Client: The target is a ferric uptake regulator of the Fur family, from Halanaerobiaceae. The site is mostly helical, with some loop residues, and the binder is a nanobody.

Target sequence: MNQSLNLEKKLKKLGIRVTSQRIKILELMAEQQRPLTAADIFARLKTDNPKLRLSTVYRNLNNFVAKNIVSKIELKLDKKESYFELLQGEHHHHLICLNCGQVVPLSCPLEDYESKISKETNYKIVEHRLKLYGLCPKCQ

Starting nanobody: QVQLVESGGGLVQPRGSLRLSCAASGFTGPILVMSWYRQAPGKEREMVSTIVISNGRANYSDSVKGRFTISRDNAKNTVYLHMNSLKPEDTAVYYCNAETIDEEPWGQGTQVTVSS

Consultant: All structures and binding changes here are computed predictions, not measurements. Numbering runs sequentially along each chain, without an antibody scheme.

Client: In the binder's CDR3, E99 lies against target F42 and L54, forms salt bridges with K46 and R53, and hydrogen-bonds to the L54 backbone. Would you keep E99->D or drop it?

Consultant: Keep it; predicted binding improves. D99 retains only F42 and the K46 salt bridge, while binder S35 gains a hydrogen bond to K46. The shorter acid may fit better around that lysine.

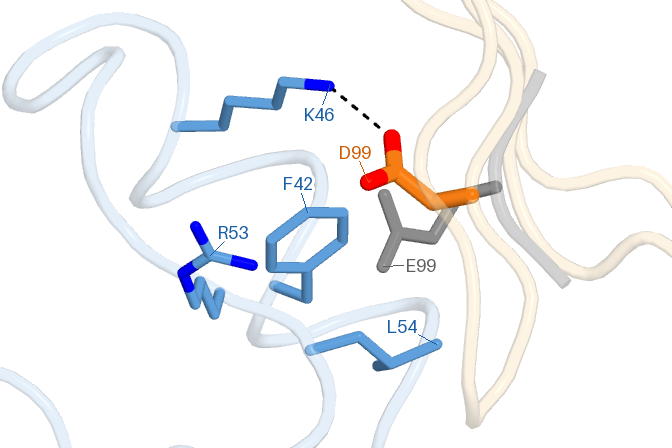
E99->D beside target F42, K46, R53 and L54, with the old side chain gray, the new one orange and target residues blue. In every panel, a dashed line is a polar contact in that particular model; a bond that most other predictions lack is treated as absent in the text.

Client: Binder E104 rests on target R53 and forms a salt bridge with it. How would you classify E104->D?

Consultant: Predicted binding is about unchanged, so E104 stays. Aspartate also pairs with R53, which suggests either length can reach it.

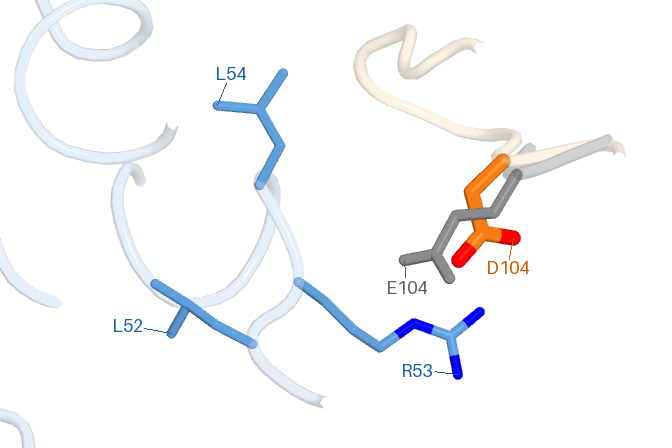
E104->D with target L52, R53 and L54.

Client: In CDR2, N55 hydrogen-bonds to target D40. Does N55->L affect binding?

Consultant: It seems to: predicted binding weakens sharply. The mutant cannot be placed reliably on the target, so its contacts are unknown. Leucine cannot donate that hydrogen bond and probably makes a poor neighbor for the acid.

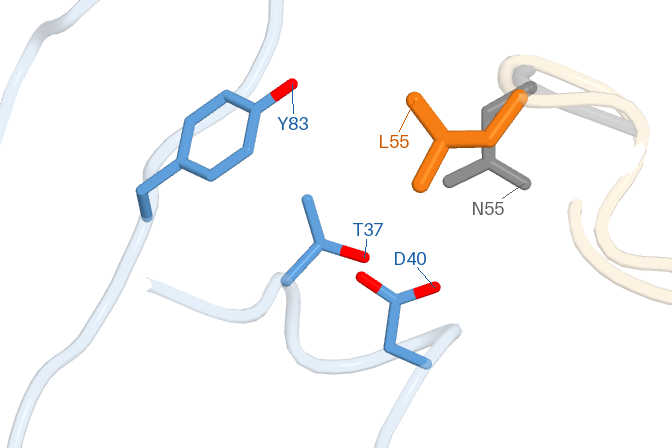
N55->L with target T37, D40 and Y83.

Client: Would you keep N55->R, which replaces the same partner of target D40?

Consultant: Drop it; modelled binding suffers. Arginine hydrogen-bonds to target Y83 instead of D40 and comes near the positive target R34. Both replacements remove the amide that bonds to D40, the likeliest shared cost.

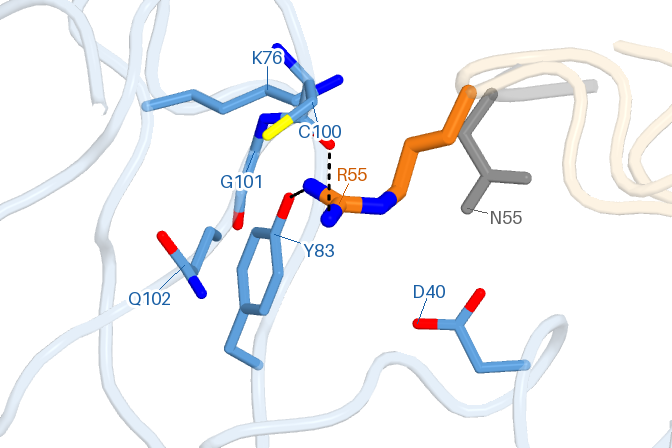
N55->R with target residues including D40, K76 and Y83.

Client: Binder S35 hydrogen-bonds to target K46. Is binding increased, decreased or unchanged with S35->A?

Consultant: Decreased, in the prediction. Alanine makes no lasting target contact, and losing the hydroxyl probably leaves K46 in less polar surroundings.

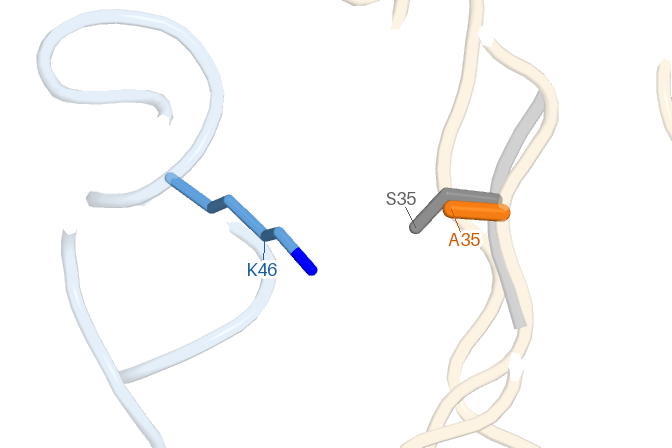
S35->A with target K46.

Client: Binder D99 contacts target F42 and K46, while its neighbor T100 grazes target L54. Tell me whether D99->K + T100->I matters.

Consultant: It seems to: expected binding falls steeply, with no dependable pose. A lysine facing K46 would turn attraction into repulsion, though its effect cannot be separated from the isoleucine's.

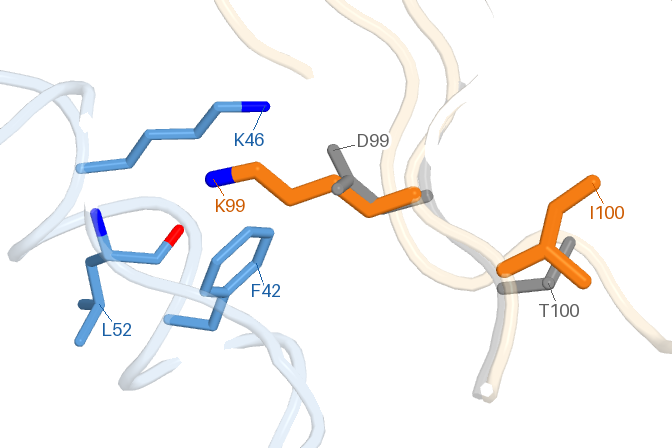
D99->K + T100->I laid onto the earlier design's pose, with target F42, K46 and L52.

Client: S54 in CDR2 hydrogen-bonds to target E81. Keep or drop S54->V?

Consultant: Drop it; predicted binding is far weaker, and the binder's placement becomes uncertain. Valine is branched and has no hydroxyl, which likely suits the charged E81 poorly.

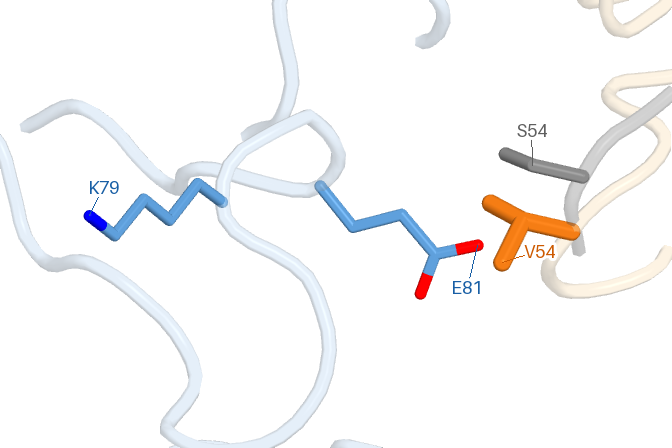
S54->V with target K79 and E81.

Client: Binder S35 bonds to target K46, and binder V52 sits against target A39. How would you classify S35->D + V52->R?

Consultant: As a large decrease in computed binding, without a trustworthy pose. Arginine may be too bulky against A39, or a second acid near binder D99 may be unfavorable. Either replacement could be responsible.

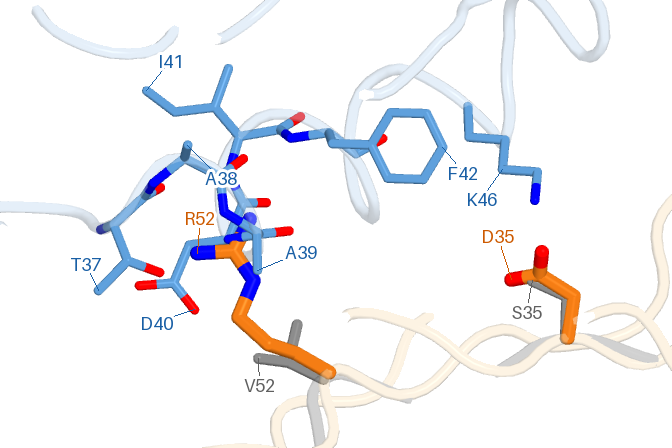
S35->D + V52->R laid onto the earlier design's pose, with target residues including A39, D40, F42 and K46.

Client: Binder D99 touches target F42 and pairs with K46. Does D99->G change binding?

Consultant: Apparently so: modelled binding weakens. Glycine holds neither contact, and the bond from binder S35 to K46 goes too. This suggests that aspartate's advantage over glutamate involves a well-placed charge as well as smaller size.

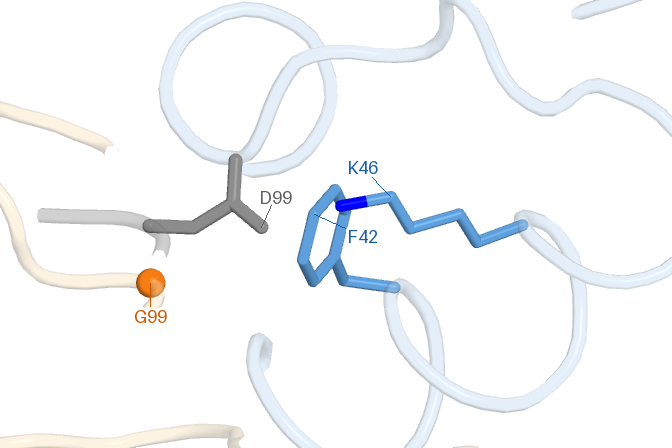
D99->G with target F42 and K46.

Client: L32 in CDR1 leans on target L54, while I53 in CDR2 has no regular target partner. Would you keep L32->I + I53->L?

Consultant: Either way; predicted binding hardly shifts, so the pair is not carried forward. I32 touches target A39 as well as L54, but binder V33 loses A39, perhaps an even trade. Binder L53 finds no steady partner either.

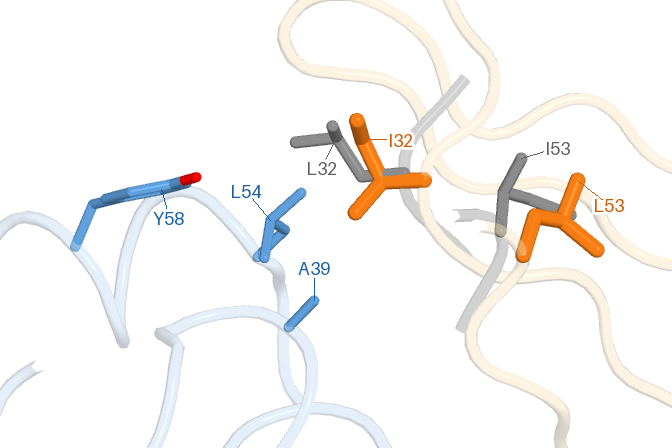
L32->I + I53->L with target A39, L54 and Y58.

Client: Binder E104 still has its packing and salt bridge with target R53. Classify the effect of E104->S.

Consultant: Predicted binding increases, and S104 joins D99 in the best design so far. Serine only brushes target K46 and R53. Binder S35 also loses its bond to K46, and binder N59 a contact with target T47. These contacts don't explain the gain.

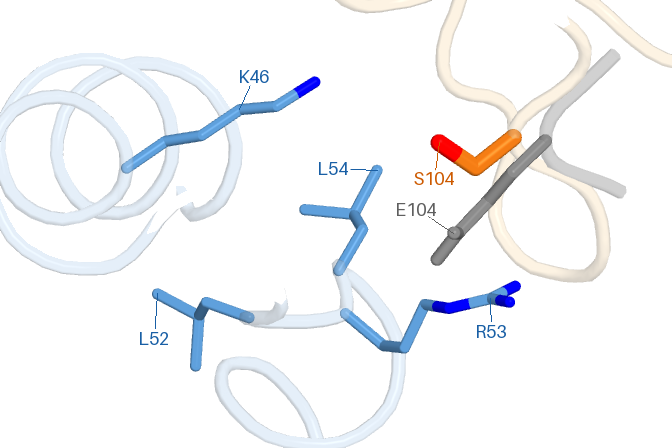
E104->S with target K46, L52, R53 and L54.

Client: N97 in CDR3 hydrogen-bonds to target K46. Tell me whether N97->Y affects binding.

Consultant: It seems to: computed binding weakens. Tyrosine scarcely reaches K46. Binder S35 and Y37 gain hydrogen bonds to that lysine, but Y37 loses target P50, and binder M47 shifts from target T47 to K46. The large ring may disturb a patch that the small amide fits.

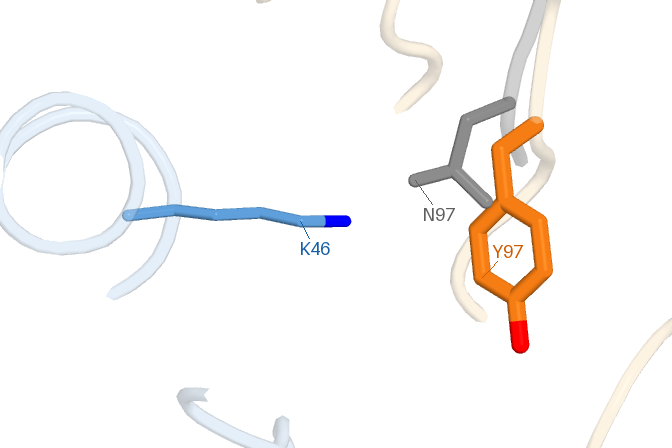
N97->Y with target K46.

Client: Binder S54 bonds to target E81, and binder R57 lies near the like-charged target R34. Keep or drop S54->K + R57->S?

Consultant: Drop it; predicted binding suffers. Yet K54 forms a salt bridge with E81, binder S35 regains target K46, and binder S104 settles against target R53. S57 has no stable contact. The contacts offer no clear reason for the loss, and neither replacement can be blamed alone.

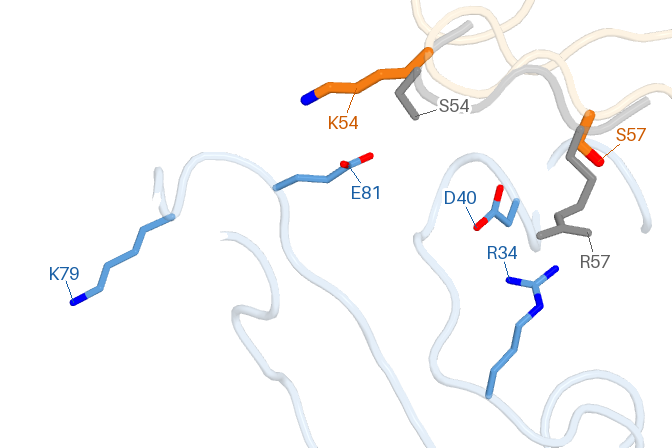
S54->K + R57->S with target R34, D40, K79 and E81.

Client: Binder S104 only skims target K46 and R53. Is binding increased, decreased or unchanged with S104->G?

Consultant: Essentially unchanged in the prediction, so serine stays. Glycine has no persistent contact. Binder M47 takes over target K46 and P50 from binder Y37, and binder L32 loses target L54. Since glycine does about as well, serine's benefit may come from removing the acidic side chain.

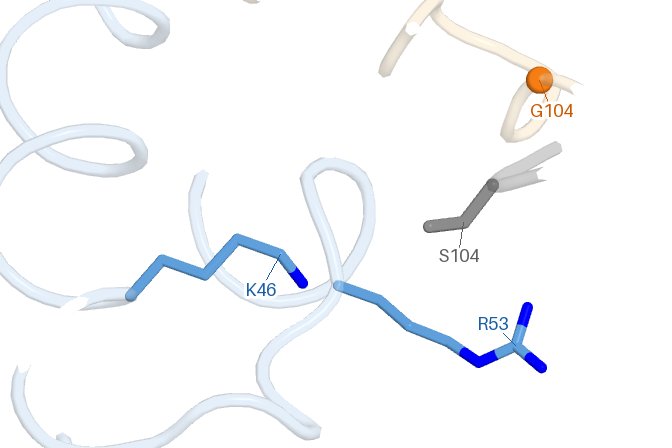
S104->G with target K46 and R53.

Client: Binder L32 rests against target L54, and N59 in CDR2 against target R44. Does L32->E + N59->L affect binding?

Consultant: It seems to: predicted binding improves, and both are kept. E32 retains L54 and adds packing and a hydrogen bond with target Y58, while L59 covers target A43 as well as R44. Binder I101 gains target S55, though binder Y37 loses P50. Broader coverage of the helices may explain the gain, but neither replacement can take sole credit.

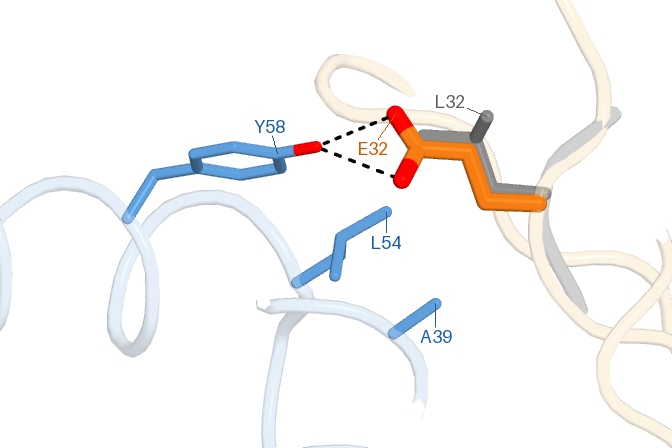
L32->E with target A39, L54 and Y58.

Client: Which design is best overall?

Consultant: The one carrying L32->E + N59->L + E99->D + E104->S. Its predicted binding is far better than the starting design's, with moderate confidence in the modelled interface.

Final sequence: QVQLVESGGGLVQPRGSLRLSCAASGFTGPIEVMSWYRQAPGKEREMVSTIVISNGRALYSDSVKGRFTISRDNAKNTVYLHMNSLKPEDTAVYYCNADTIDESPWGQGTQVTVSS

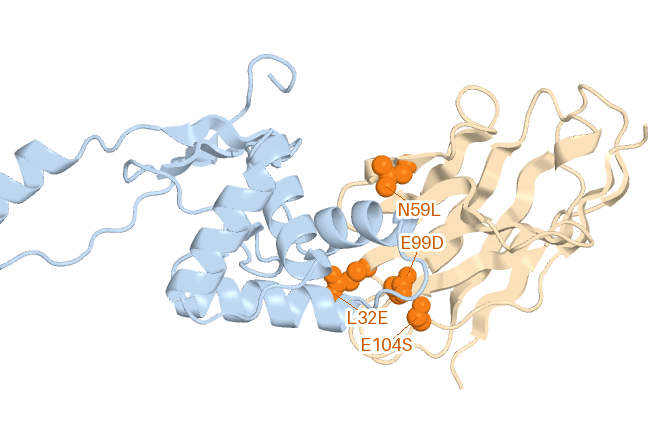
The whole final complex, with the target pale blue, the binder pale orange and side chains that differ from the start as orange spheres.

Client: What does this target want from a binder?

Consultant: The predictions favor compact polar groups around target K46: a short acid at binder position 99, which also touches target F42, an amide at 97 and serine at 35. In CDR2 they favor small hydrogen-bond donors, S54 for target E81 and N55 for target D40.

Nonpolar binder residues cover the helical face, with V33, V52 and L59 spread over target A39, F42, A43 and R44, and framework Y37 and M47 against target K46 and T47. Binder E32, favored together with L59, joins I101 in reaching target Y58. At binder position 104, serine or glycine suffices, without a salt bridge to target R53.

The predictions argue against hydrophobic side chains at binder positions 54 and 55, arginine at 55, tyrosine at 97, alanine at 35 and loss of the acid at 99. Lysine at 54 or 99 and arginine at 52 are suspect too, though each appears only alongside another replacement.